The target is a flavin reductase like domain-containing protein from the Terrabacteria group.

Target sequence: MAFKELPLGEVSLNPFTRLDKEWGLVAAGNADASNAMTVSWGGMGTIWNKPVVTIYVRPQRYTKQFVDANDHFTLSFFDSQYKQALSVLGTKSGRDGDKIAEVGFSPVQLDGTTTYEQADLVFVCRKLYADTIKPECFVDASVDEQNYPQRDHHTLYIAEVEHVYQRI

Starting binder sequence: GDEDEEDEEEDEKLKKKAYKYIEEMKKYEEEEDEDEYYEVAFKFLITMSDLSASGKLEVMKEAREVLGAKLVDERFGNI

The two are predicted to dock like this:
């Protein structure tokens, strides 16, 4: 296997830069059907005495149906050599063609959930909570106005990190 | 101070690049040149990643006006 499991406490990354500047890839599904999209918004932390990640998915993204249909998703991070591949995966829809094949990524299953051989760090996550960001809940209304002029509010997902894998 | 002026100058340079890429994306979309469109979209996203928070918001507002809000939020709204 191209991956080894790590204890979560041995993971070293700064989510403020790794997500925002280096981006991540959210993937859901199995060997029969899967999809992925690039994200730069997200979070990592602790709630309900569990280590968790938070991801955000707009309602029109093809990947949303895969995240909704599965108990698990992966959040994967990549070396900078793959930044252009991540750009394609963030801007093209898997509904319109096989974008994974287009960028030369090779699907692989970790704990029954899709990720890609090219990833250097993979979080296998089990969904705990999902809710759509509500306009009435913005304490600073300008955030809503600036980010959601089309009223396409993200669904946030909070998910337990069950396993972390590092590429060998 | 001098460092604040340098940050604003850098942000203004990046915004100018981003606006140019927005116009190029509009051109290639109209020409139905998908390959060139996505090459410019990549440069646009890299430029966006280096902008300040306020610069990103300004550029996204312009992108919505020029390229169409529905398309922009679908293609770029997670980055």
């Amino acid at each position: 296997m191209a991956f080894k499991e790590l204890p979560l406490g041995e993971v070293s990354l700064n989510p403020f830069t790794r997500l925002d500047k280096e981006w991540g890839l959210v993937a859901a599904g199995n060997a029969d059907a899967s999809n992925a999209m690039t994200v730069s918004w997200g979070g990592m932390g602790t709630i309900w005495n569990k280590p968790v990640v938070t991801i955000y998915v707009r309602p029109q993204r093809y990947t949303k149906q895969f995240v909704d249909a599965n108990d698990h998703f992966t959040l994967s991070f990549f070396d900078s050599q793959y930044k252009q591949a991540l750009s394609v995966l963030g801007t093209k829809s898997g509904r319109d063609g096989d974008k994974i094949a287009e960028v030369g990524f090779s699907p692989v299953q970790l704990d029954g959930t899709t990720t890609y051989e090219q990833a250097d760090l993979v979080f296998v996550c089990r969904k705990l909570y999902a809710d759509t960001i509500k306009p009435e809940c913005f304490v600073d209304a300008s955030v809503d106005e600036q980010n959601y002029p089309q009223r396409d509010h993200h669904t946030l997902y909070i998910a337990e990190v069950e396993h972390v894998y590092q590429r060998i | 101070g001098d460092e604040d002026e340098e940050d604003e100058e850098e942000d203004e340079k990046l915004k100018k690049k981003a606006y140019k890429y927005i116009e190029e994306m509009k051109k290639y979309e109209e020409e139905e040149d998908e390959d060139e469109y996505y090459e410019v979209a990549f440069k646009f996203l890299i430029t966006m990643s280096d902008l300040s928070a306020s610069g990103k918001l300004e550029v996204m507002k312009e992108a919505r006006e020029v390229l169409g809000a529905k398309l922009v939020d679908e293609r770029f709204g997670n980055i």

All structures and binding outcomes here were predicted from modeled complexes, not measured.

## Variant 1

The R64→E + E74→M + N78→I variant was predicted to bind worse than the starting parent sequence. Near the binder's tail, N78 had hydrogen-bonded to target H154. Isoleucine, which has no polar side-chain group, settled against target W23, T38 and G90, and the pose shifted. M74 left target Q60 for T91, while E64 only grazed the target.

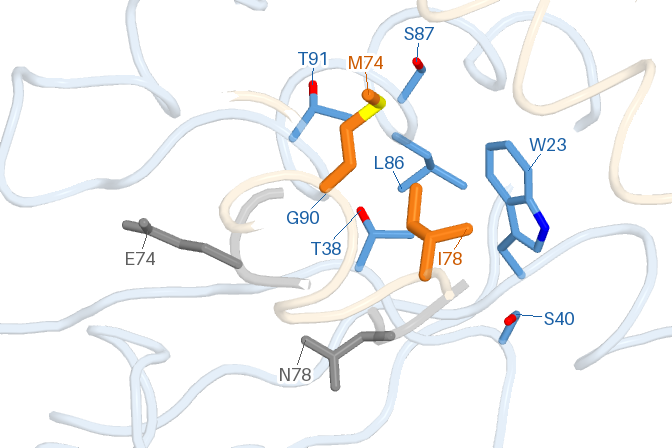
N78→I and E74→M near target W23, T38, S40 and T91, with old side chains gray, new ones orange and target residues blue. Here and below, any dashes link polar atoms that lie close in one sampled model; the text follows the consensus of the predictions, so the two can differ.

## Variant 2

With I46→Y + D73→T + E74→D + N78→H, the modeled association deteriorated. T73 gained hydrogen bonds to target R61 and Q150, and Y46 still lay against target K83. H78, however, gave up the bond to target H154 and rested on W23, T38 and V39, a possible reason for the decline.

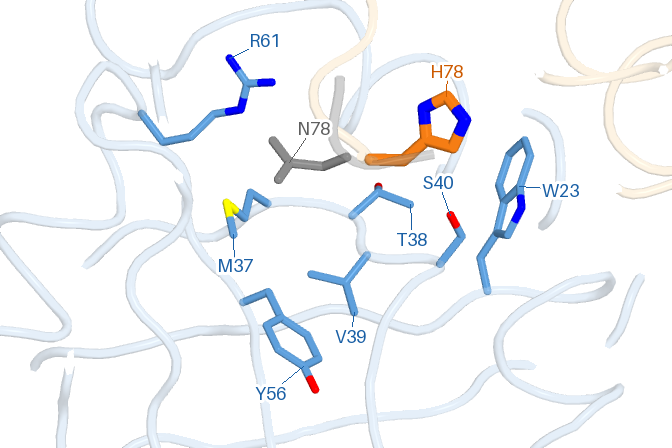
N78→H near target W23, T38, V39 and S40.

## Variant 3

Modeling L57→Y + A69→Y suggested poorer binding. On the binder's third helix, Y57 touched target Q146 as leucine had. On the fourth, Y69 added target P149 to alanine's contact with Q150. These contacts did not explain the decline.

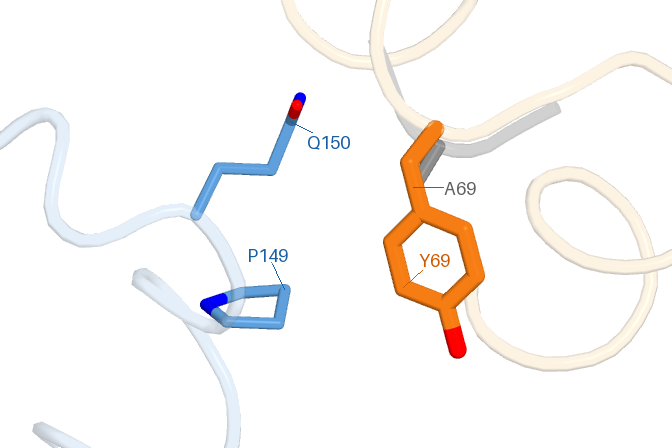
A69→Y beside target P149 and Q150.

## Variant 4

According to the model, Y38→R + N78→K greatly diminished binding, and no reliable complex emerged. Y38 had leaned on target T91 and K92, and N78 sat near target R58 and R61. Both replacements may have brought positive charge too close to positive target residues.

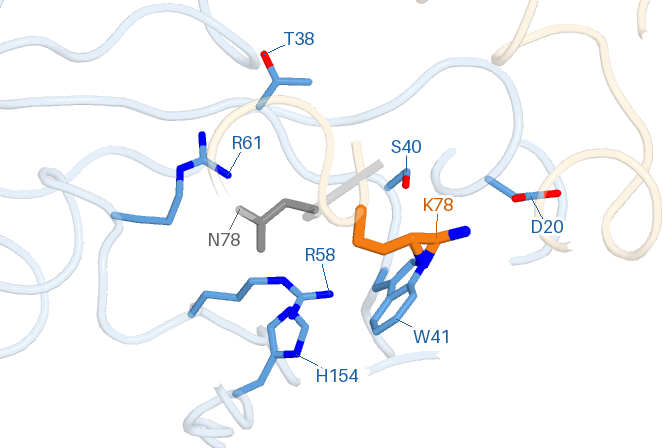
N78→K near target S40, R58, R61 and H154.

## Variant 5

The predicted affinity with L45→M + E74→Y about equaled that of the parent sequence, which was retained. M45 extended leucine's contacts with target W23 and S87 to G90 and T91. Y74 added hydrogen bonds to target R61 and R95, but binder F76 lost target T91. The extra contacts brought no evident net benefit.

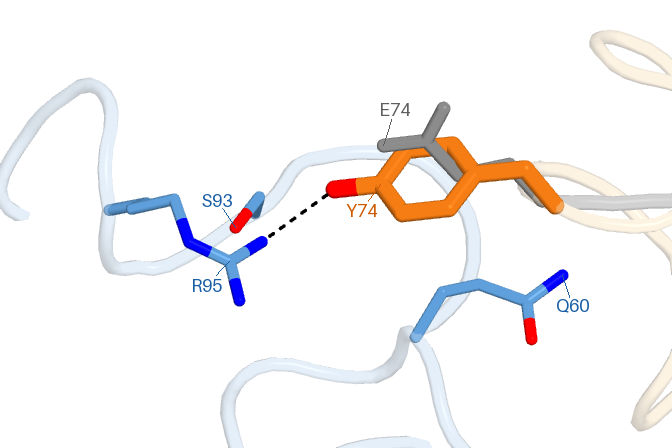
E74→Y near target Q60 and R95.

## Variant 6

The F42→V + R75→K + I79→V variant was predicted to bind better and became the parent sequence. On the binder's second helix, F42 had covered target K83, Q84 and S87. Valine met Q84, S87 and V88, with a backbone hydrogen bond to S87. K75 and V79 kept their predecessors' contacts, so a closer fit of the smaller residue at 42 was a plausible, though untested, explanation.

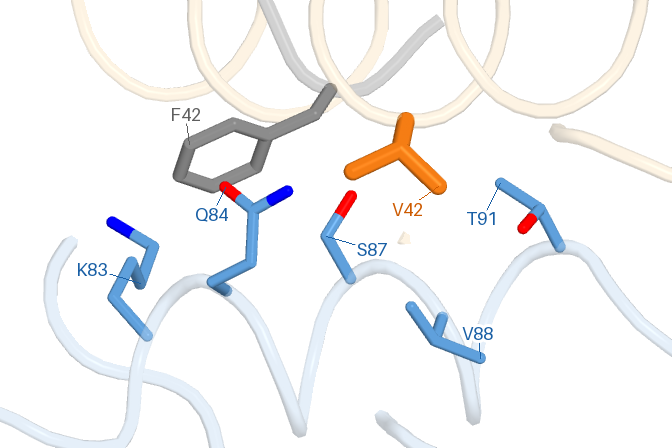
F42→V beside target K83, Q84, S87 and V88.

## Variant 7

With L51→T + N78→M, the modeled association weakened. Binder loop residue 51 kept its backbone hydrogen bond to target K21. M78 stayed paired with the backbone of target S40 but traded hydrogen bonds to Y56 and H154 for contact with W23, T38 and V39. This again suggested that nonpolar contact was a poor substitute here.

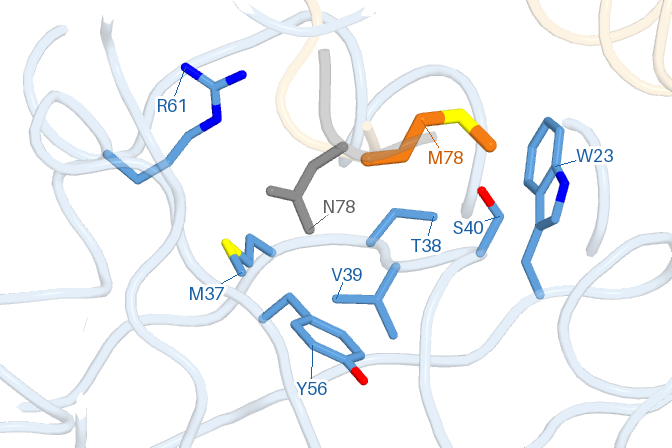
N78→M near target W23, T38, V39, S40 and Y56.

## Variant 8

Modeling V42→F + I46→V + R64→Y + A69→R suggested far poorer binding, with no dependable placement of the binder. V42 and I46 had shared target Q84 and S87, while R64 and A69 had met target Q146, P149 and Q150. Both patches changed at once, so the cause remained unclear.

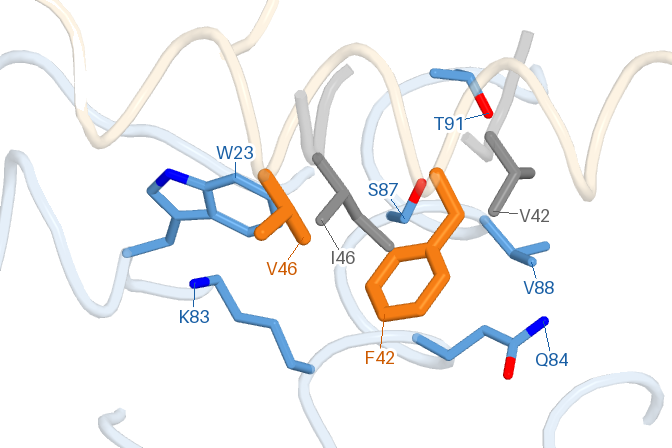
V42→F and I46→V near target Q84, S87 and V88.

## Variant 9

According to the model, E8→L + A69→P + D73→S + N78→D enhanced binding, and all four were carried forward. D78 kept the bonds to target S40 and H154 and added salt bridges to R58 and R61. D73 had sat near the like-charged target D152, whereas S73 hydrogen-bonded to it and to Q60 and R61. Better charge matching at both sites probably helped. P69 still touched target Q150, and position 8 made no lasting contact.

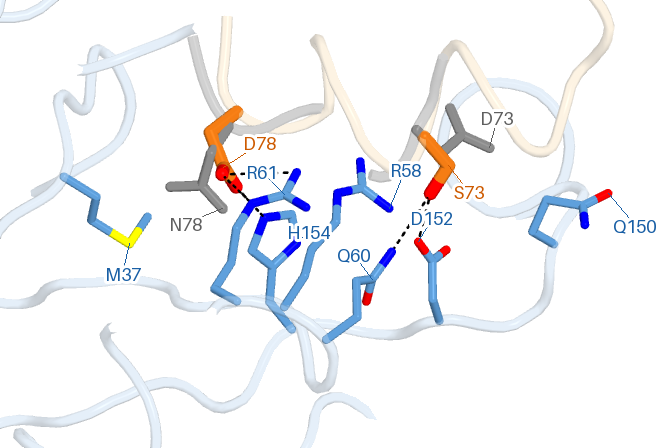
N78→D and D73→S among target R58, Q60, R61, D152 and H154.

## Variant 10

The predicted affinity with V42→T + R64→H + K70→Y + D78→N fell far below that of the parent sequence, and the pose was uncertain. Neutral asparagine could not supply D78's salt bridges to target R58 and R61. Earlier designs had tolerated N78, though, so the other replacements probably contributed.

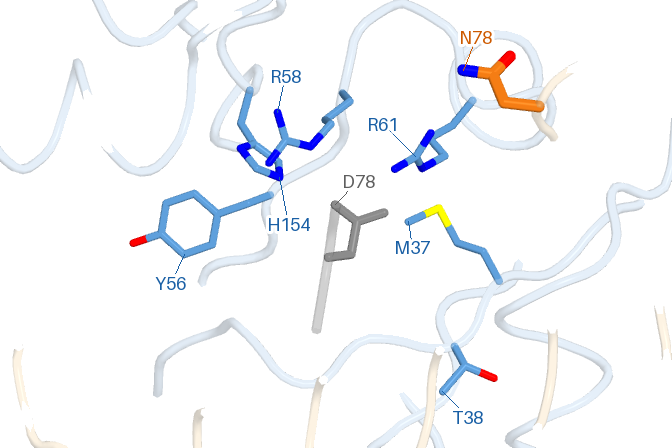
D78→N near target R58, R61 and H154, with the variant superimposed on the parent's pose.

## Variant 11

The V42→I + L45→I + S73→K variant was predicted to bind far worse and had no trustworthy pose. The isoleucines may have fitted poorly along the target helix carrying S87 and T91. Lysine may also have been too long for serine's place between target Q60 and D152.

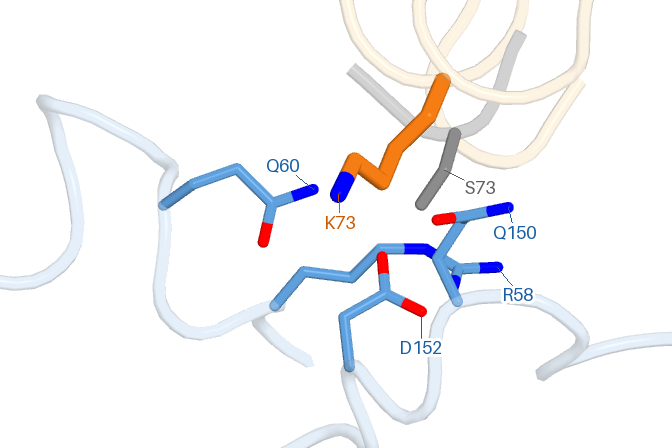
S73→K near target R58, Q60, Q150 and D152.

## Variant 12

With P69→Q + S73→K, the modeled association deteriorated sharply. Q69 gained a hydrogen bond to target Q150, but K73 lost serine's bonds to target Q60 and D152 and merely lay against them. Despite its opposite charge, it formed no salt bridge with D152, suggesting that side-chain geometry mattered too.

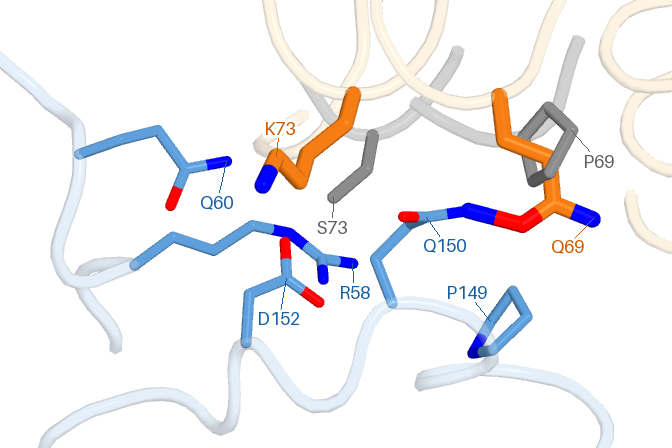
S73→K and P69→Q near target Q60, Q150 and D152.

## Variant 13

Modeling Y38→Q + K70→L + D78→I suggested far poorer binding. Q38 gained a hydrogen bond to target T91, and L70 lost a faint contact with target Q150. I78 kept its backbone pairing with target S40 but forfeited both salt bridges and the bond to H154, the likeliest cost.

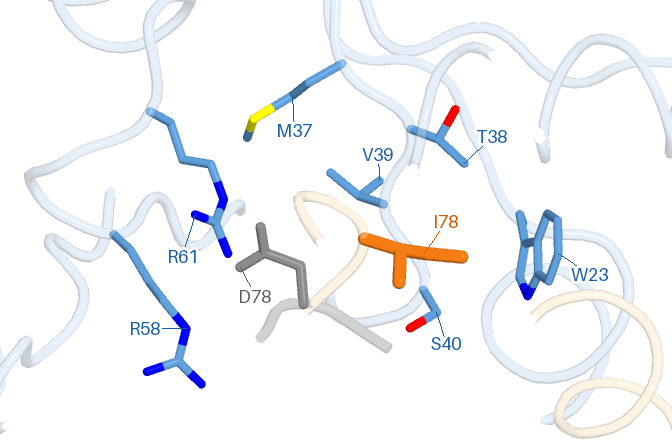
D78→I near target W23, T38, S40, R58 and R61.

## Variant 14

According to the model, A41→P + P69→H + E74→R diminished binding. P41 brushed target T91 as alanine had, but proline may have distorted the second helix, where binder Y38 and V42 lost contacts. H69 moved from target Q150 to P149. R74 kept its backbone bond to target R61 while bringing a like charge nearby.

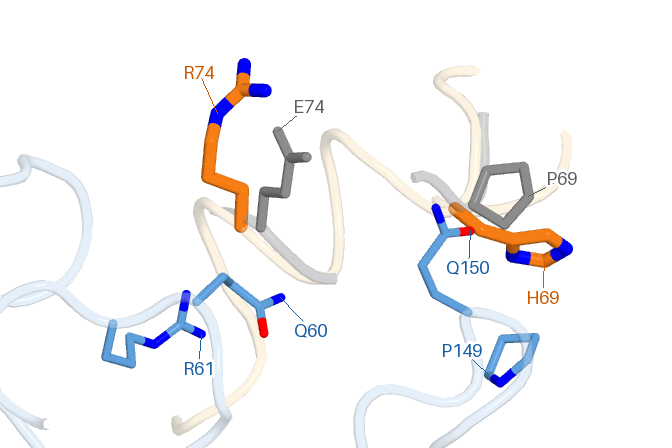
E74→R and P69→H near target R61, P149 and Q150.

## Variant 15

The predicted affinity with Y38→Q + R64→V exceeded that of the parent sequence, and this variant replaced it. Q38 stayed against target K92 and turned tyrosine's contact with T91 into a hydrogen bond. V64 gave up arginine's contacts with target Q146 and P149, while binder P69 reached P149 and K70 settled against Q150. Either replacement could have helped, and Y38→Q now seemed an unlikely culprit in variant 13.

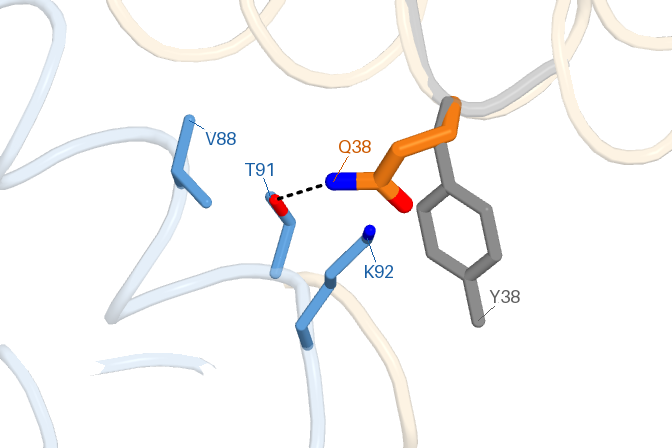
Y38→Q beside target V88, T91 and K92.

## Variant 16

The L45→F + S49→E + L51→F + K70→L variant was predicted to bind far worse, with no convincing arrangement of the complex. L45 and S49 had both touched target W23, and S49 had hydrogen-bonded to target K83. Larger side chains may have crowded this patch, though four simultaneous replacements left that uncertain.

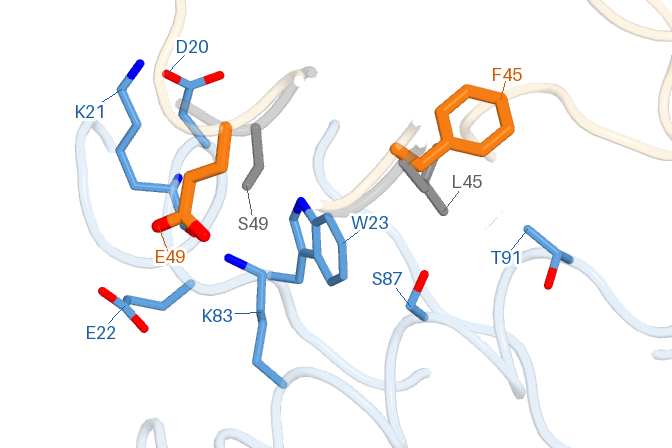
S49→E and L45→F near target W23, K83 and T91, with the variant superimposed on the parent's pose.

## The resulting design

Variant 15 was the best overall, with far better predicted binding than the starting design and a confidently modeled interface. It combined the replacements from variants 6, 9 and 15.

Final binder sequence: GDEDEEDLEEDEKLKKKAYKYIEEMKKYEEEEDEDEYQEVAVKFLITMSDLSASGKLEVMKEAVEVLGPKLVSEKFGDV

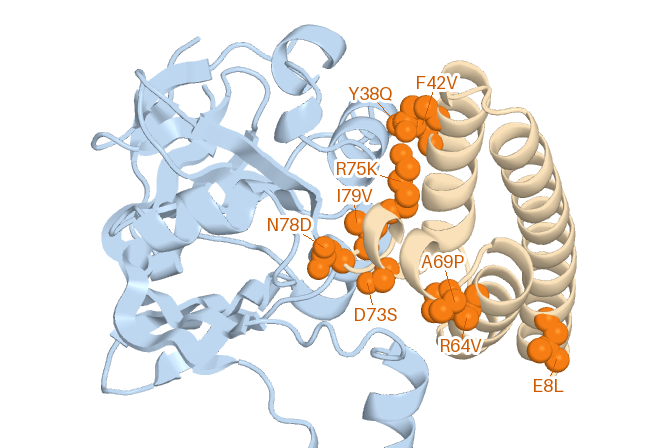
The whole final complex, with the target pale blue, the binder pale orange and side chains that differ from the start as orange spheres.

Because replacements always came in groups, the preferences at individual positions remained inferences. At the binder's tail, the predictions favored aspartate at 78, paired with the backbone of target S40 and bonded to R61 and H154, with V79 against target W23 and T38. At binder position 73, they favored a small, neutral hydrogen-bonding residue, serine, between target Q60 and D152.

Along the second helix, the predictions favored binder Q38 bonding to target T91, with moderately sized nonpolar V42, L45 and I46 covering the target surface around W23, Q84, S87 and V88. Binder S49 bonded to target K83, and binder K56 formed a salt bridge with target D20. The predictions argued against nonpolar or positive side chains at binder position 78 and lysine at 73 and, more tentatively, against bulky residues at 42, 49 and 69.